# Substitutions at the interface of a nanobody with GSK3B-interacting protein

The target is GSK3B-interacting protein: METDYNPMELSNMSGFEESSELNGFEGTEVKDMRLEAEAVVNDVLFAVKNMFVSKSLRCADDVAYINVETKERNRYCLELTEAGLRVVGHAFDQVEEHVQMPYHETVYSLLDTLSPAYREAFGNALLQRLEALKRDGQS

The starting nanobody, numbered sequentially along its chain, is: QVQLQESGGGLVQPGGSLRLSCAASGSFYYSLAKGWYRQPPGKQREWVATITIGGITMYADSVKGRFAISRDNAKNTVYLQMNDLKPEDTAVYYCNAMGLHSQSWGQGTQVTVSS

Predicted starting complex, target first:
């Protein structure tokens, strides 16, 4: 209830027109984890301090890496595969072989475990979305 | 990106029933809810029903008690059971997948309620 803007509109206001064209590329059946990683980042960037797809770790059709800094200033490197997302490191662009974190099916589930500030931002955004639906549904 | 394909639309008499299906494919890493919207002739798209990832259902006042949204997670499919259809329910029905910040839309399926 802070503004008239939906969090989705604020993400669009970040001014990234190339993301719109990438979204229009949905006609292919081939799964591309780089595109999936960018979509993940765009959906939750508002709720973290910084987040971006790794440019230095090798991304491919079946794997991509995402760096995230939470509002608590904790840094993680996430791996995105068909199995989901997991923490693979505790610094940007870092893959630690001894890290054995479970996969999460969604970015929401993963960030919920890592960041209380994310959890708060997620809850507020969800409430705003649900309240907007209730208003839209009144005759 | 989530890809959505609706089916089940058609012509039905007032008082009749239809079941719409929405098959989802592609990425689910940022999906919170799926739902249905409709665009009646000459009007703006309006929300109809939503089912959240946790299974909570919500309905617009105009369809409450007549429509039921449900899902089959194994098939990644969401359904809209539409009962007691009225001419006012005539519209193109769109499936929607919603994240915190993003939405995906299907191409739509026509529902026509007429004698």

All structures and outcomes described here come from computational predictions of the interface, not from measurements.

## CDR3 and CDR1 around target D43 and Y108

The first round makes G99I in the binder's CDR3, and the design ranks worse. G99 lightly contacts target D43, Y108 and R129, whereas the isoleucine variant cannot be placed reliably. There may be little room for a side chain here.

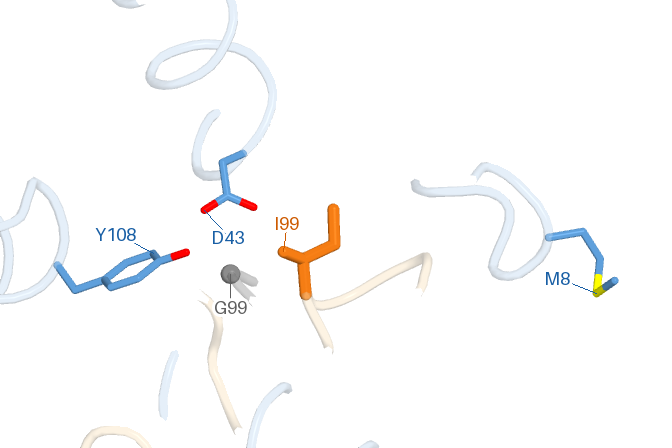
G99I near target D43 and Y108, with the old residue in gray, the new one in orange and target residues in blue. Dashes in these pictures mark polar contacts in a single prediction; the text follows the consensus of the predictions, so the two can differ.

L100Y, also made from the starting design, weakens predicted binding. The leucine lies against target F46, Y108, F122 and A125, a largely nonpolar pocket that may disfavor a hydroxyl group. The model finds no dependable arrangement for the tyrosine variant.

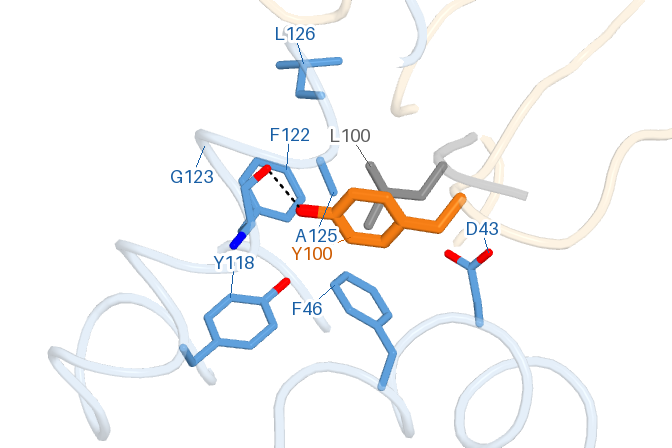
L100Y among target F46, Y118, F122 and A125.

Y29T in CDR1 leaves the ranking about the same and is not kept. Threonine gives up contacts with target L80, T81 and G84, but hydrogen-bonds to E36 and retains the backbone bond to V107 as the binder shifts. These gains and losses may roughly cancel.

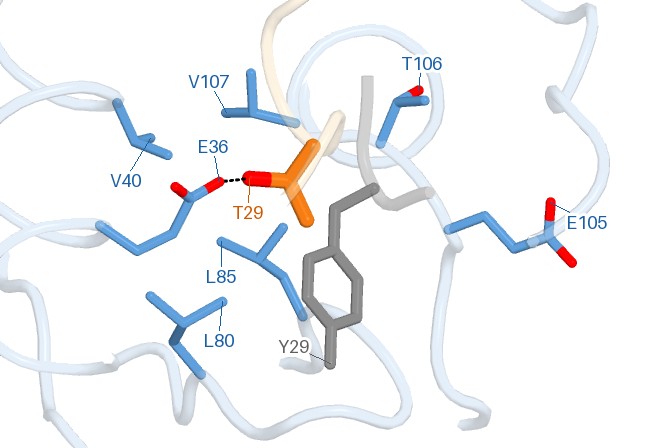
Y29T beside target E36, L80, L85 and V107.

With L32D, the nanobody is less likely to bind, by the model. L32 rests on target Y108 and F122, while the aspartate variant has no reliable placement. Burying a charge against these rings is probably costly.

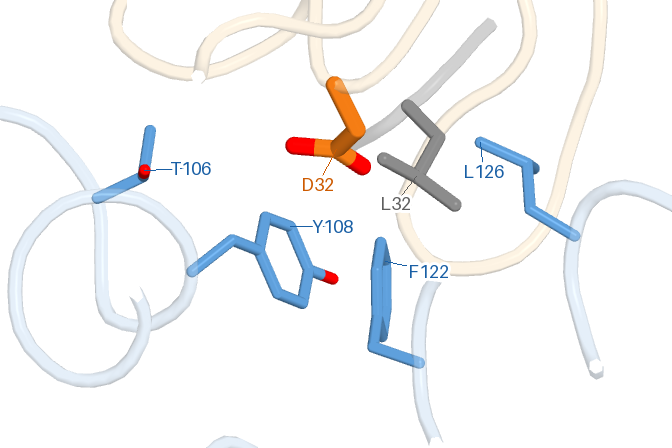
L32D facing target Y108, F122 and L126.

L100F ranks far better and becomes the best design so far. In a shifted pose, phenylalanine keeps the leucine's nonpolar contacts and backbone hydrogen bond to target D43, loses the bond to Y108, and adds packing against D43 and L126. The ring likely fills the pocket more completely without introducing a polar group.

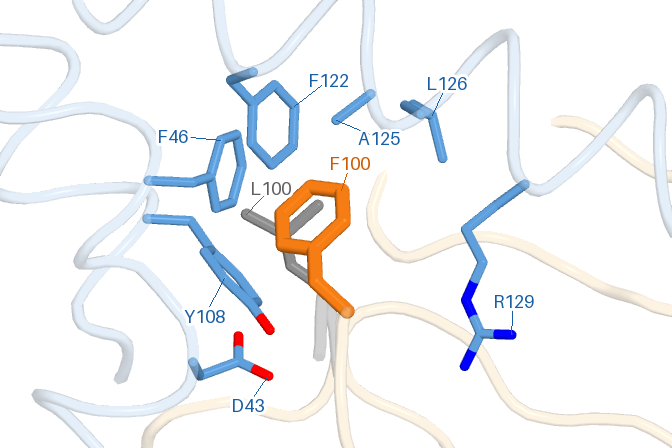
L100F among target F46, Y108, F122 and L126.

Added to this design, Y29P is predicted to destabilize the complex. Proline touches target V40 and L80 and keeps the backbone bond to V107, but the binder moves and this position loses E36, T81, G84 and L85. Unlike threonine, it forms no new hydrogen bonds that might compensate.

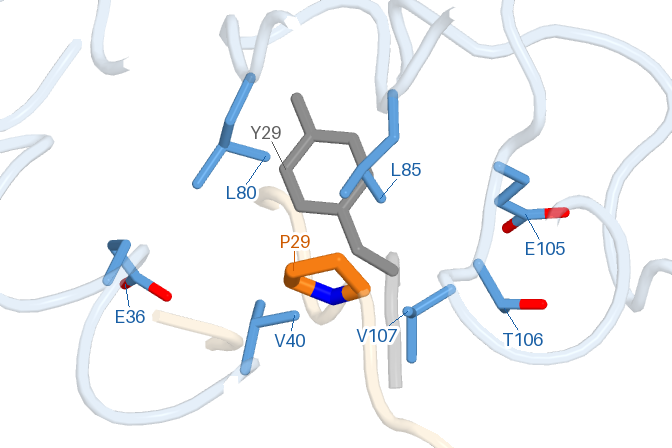
Y29P near target V40, L80 and V107, with the old binder overlaid on the new pose.

## The length of CDR1 and the pocket at target F122

G26A makes predicted binding far weaker. The glycine only grazes target K31, and alanine has no persistent partner, so the contacts do not explain the loss. The loop may need a backbone conformation that favors glycine.

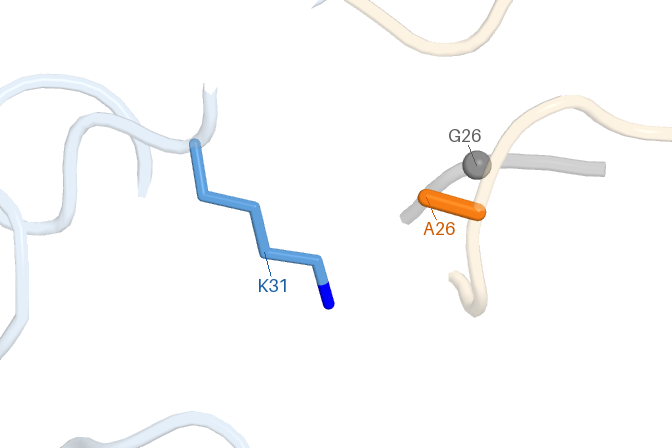
G26A beside target K31.

The A33L variant is expected to be a stronger binder, and the substitution is carried forward with L100F. Alanine has no lasting target contact, whereas leucine just reaches L126, R129, L130 and L133. Modest extra coverage of this helix may outweigh the loss of contact between binder F100 and target L126.

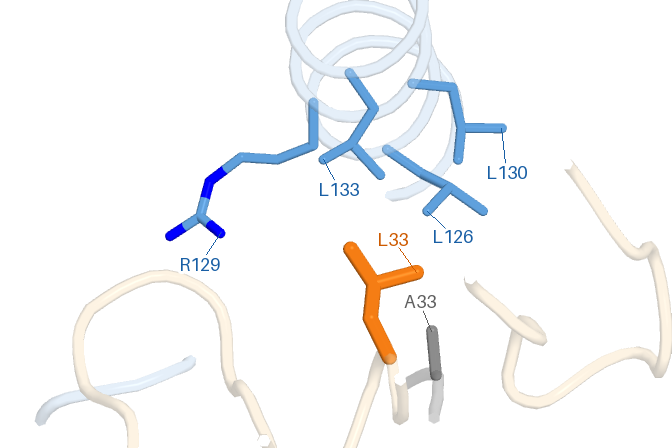
A33L facing target L126, R129, L130 and L133.

F28S/F100M ranks far worse. Binder position 28 remains only marginally in contact with target E105 and T106. At position 100, methionine gains target L126 but loses packing against D43 and Y108 and the backbone bond to R129. Removal of the F100 ring is a plausible cause, although neither substitution is tested alone.

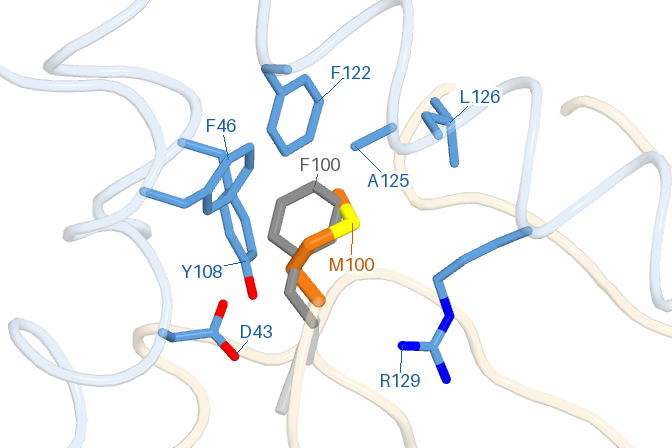
F100M among target D43, F46, Y108 and F122.

Y30L/S31A strengthens predicted binding, and both substitutions join the best design so far. L30 covers target A39, V40 and D43 as the tyrosine did, without its backbone bond to Y108. A31 brushes target T106 as well as Y108, and binder F28 settles against target E105. The gain cannot be assigned to either substitution.

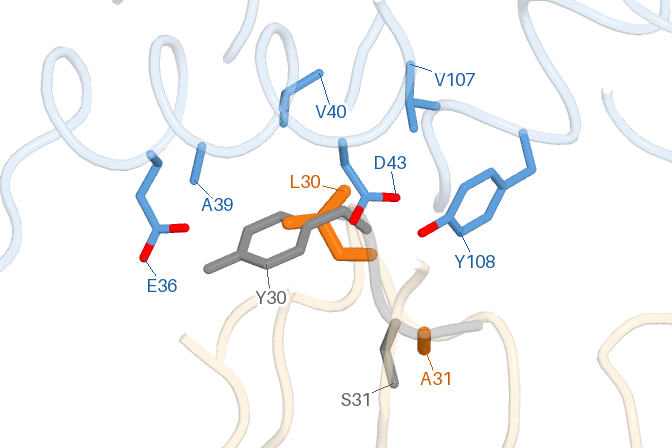
Y30L/S31A near target A39, V40, D43 and Y108.

The next round, G99N/F100W, is predicted to destabilize the complex greatly. N99 trades a backbone bond to target R129 for contact with D43, while W100 gains packing against R129 and loses Y108. The pose changes, and binder Y29 loses target E36 and T81. Together, the larger residues may overcrowd the site.

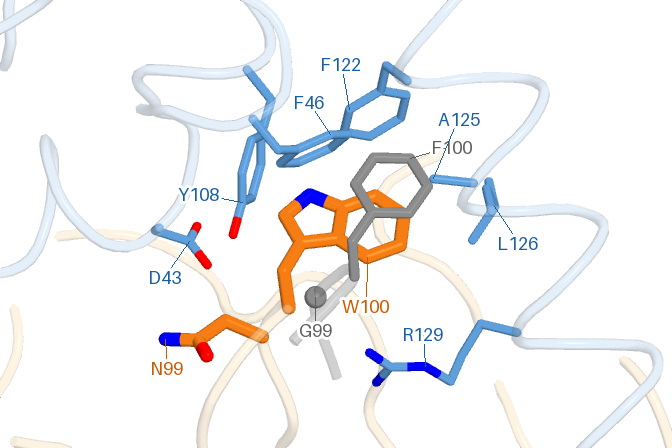
G99N/F100W near target D43, Y108, F122 and R129.

## Binder positions 32 and 33 along the target's C-terminal helix

L32N ranks worse than the best design so far. Asparagine stays against target Y108 and F122 and hydrogen-bonds to Y108, but loses L126. Although other binder residues gain contacts, this patch appears to prefer leucine's nonpolar bulk to an added hydrogen bond.

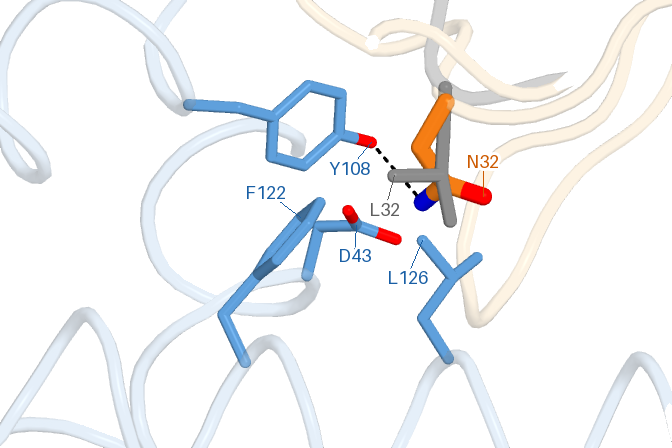
L32N facing target Y108, F122 and L126.

L33F leaves the nanobody much less likely to bind, by the model. The ring presses against target L126, R129 and L130, which leucine only skims, but the binder shifts and its Y29 loses target L80 and T81. Closer local packing seems to come at the expense of the fit elsewhere.

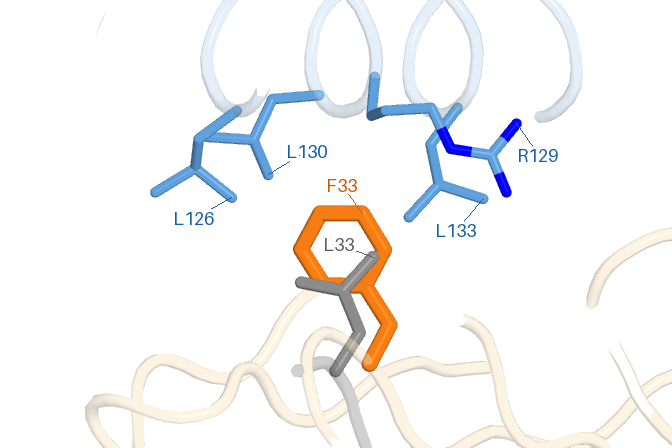
L33F beside target L126, R129 and L130.

Predicted binding is far weaker with L33I/G99R. I33 sits more firmly against target L126 and R129, and R99 contacts D43 but lacks the glycine's backbone bond to R129. Binder Y29 loses target E36 and L80 in the altered pose, suggesting that the pair displaces CDR1.

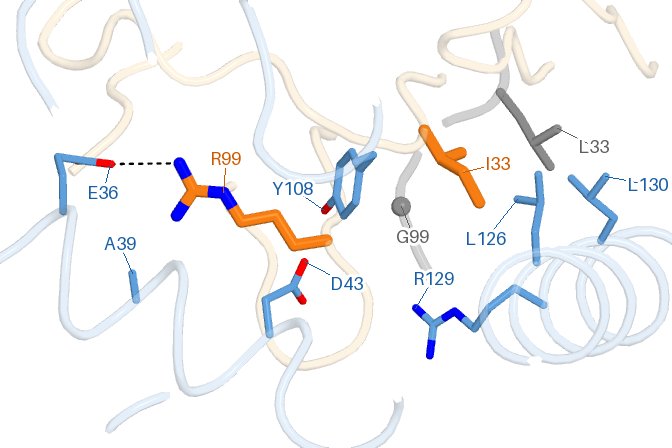
L33I/G99R near target D43, L126 and R129.

## The target helix from E36 to F46 and its aromatic neighbors

The L30K variant is expected to be a weaker binder. Leucine lies on target A39, V40 and D43, whereas lysine contacts T106 in a shifted pose. It forms no salt bridge with D43, and the small nonpolar patch probably suits an uncharged residue better.

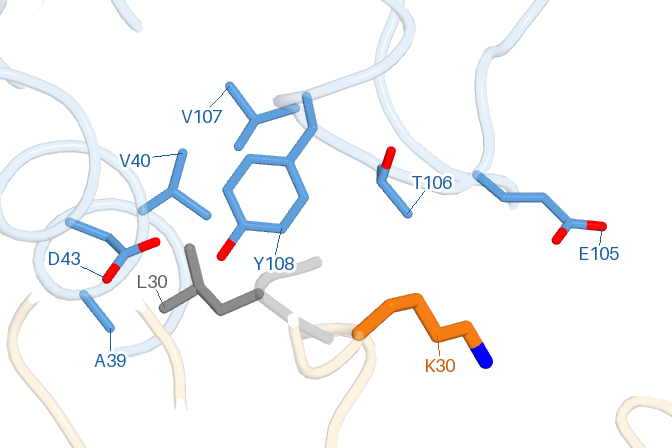
L30K near target A39, V40, D43 and T106.

L32A/S102M ranks far worse. A32 retains target Y108 and F122 but no longer reaches L126, while M102 lies against A39 in place of the serine's slight contact with D43. The result fits a preference for leucine at binder position 32, although S102M may also contribute.

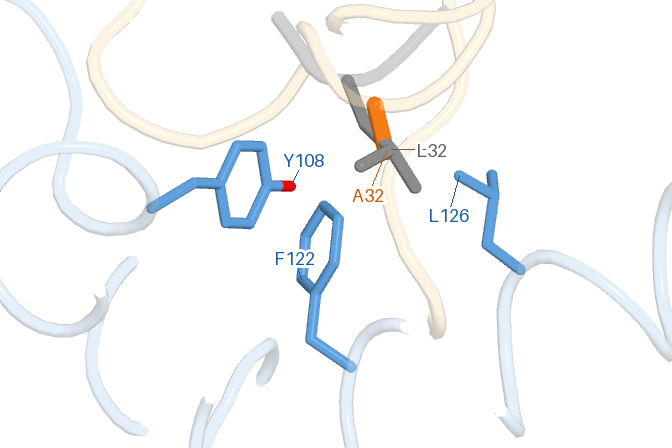
L32A facing target Y108, F122 and L126.

F100Y sharply weakens predicted binding. Tyrosine gains contact with target V44 and a hydrogen bond to Y118 but loses L126, and binder Y29 separates from target E36 and L80. Accommodating the hydroxyl apparently forces a less favorable pose, in keeping with the earlier L100Y result.

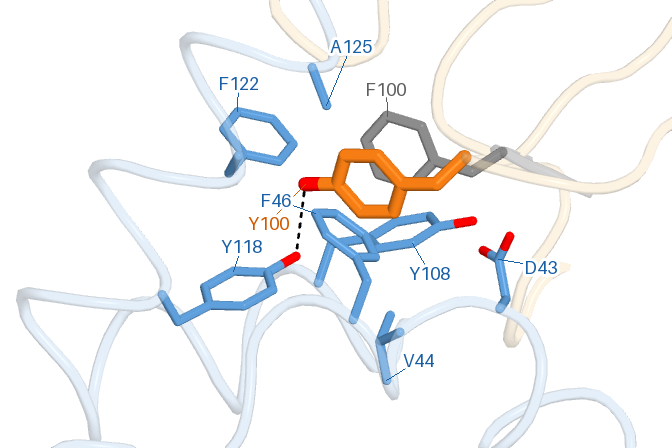
F100Y among target V44, F46, Y118 and F122.

G99R alone ranks worse. Arginine keeps the backbone bond to target R129, contacts D43 and forms a salt bridge with E36, yet the binder moves and its Y29 loses target E36, V40 and L80. The salt bridge seemingly cannot repay that disruption. The drop is smaller than with L33I/G99R, suggesting that isoleucine adds a penalty in that pair.

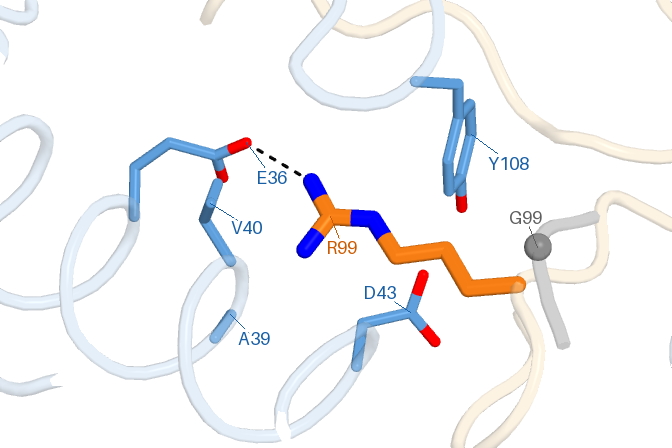
G99R beside target E36, V40 and D43.

## The whole interface

The best design overall carries Y30L/S31A/A33L/L100F, ranks far better than the start and has a confidently predicted interface. Its sequence is: QVQLQESGGGLVQPGGSLRLSCAASGSFYLALLKGWYRQPPGKQREWVATITIGGITMYADSVKGRFAISRDNAKNTVYLQMNDLKPEDTAVYYCNAMGFHSQSWGQGTQVTVSS

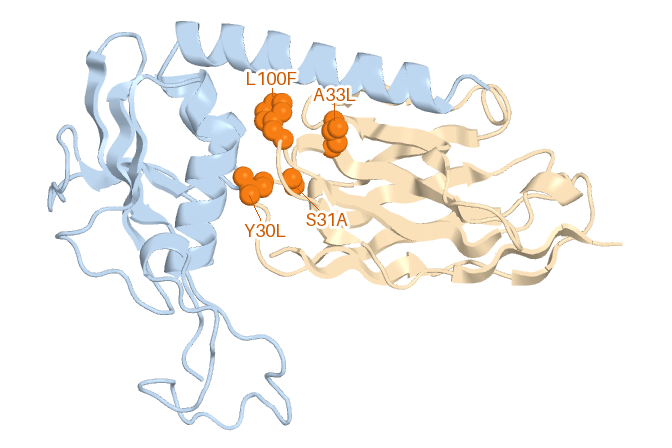
The final complex, with the target in pale blue, the binder in pale orange and side chains that differ from the start as orange spheres.

The predictions favor nonpolar side chains of well-matched size. The largest gain comes from phenylalanine at binder position 100, in the pocket lined by target F46, Y108, F122, A125 and L126. Leucine suits position 32 against the target's aromatic rings and position 33 in light contact with the helix. L30, favored together with A31, covers target A39 and V40.

Binder Y29 extends the interface toward target L80 and L85 and bonds to the V107 backbone, though threonine does about as well in the starting design. The CDR3 backbone hydrogen-bonds to target D43 and R129. Binder W47, T50, T52 and M58, which are not varied, cover the target helix from L130 to G137.

The predictions also favor keeping glycine at binder positions 26 and 99. They disfavor proline at 29, lysine at 30, polar or charged residues at 32, phenylalanine at 33 and tyrosine at 100. An added hydrogen bond or salt bridge brings no predicted benefit in these designs when existing packing is lost with it.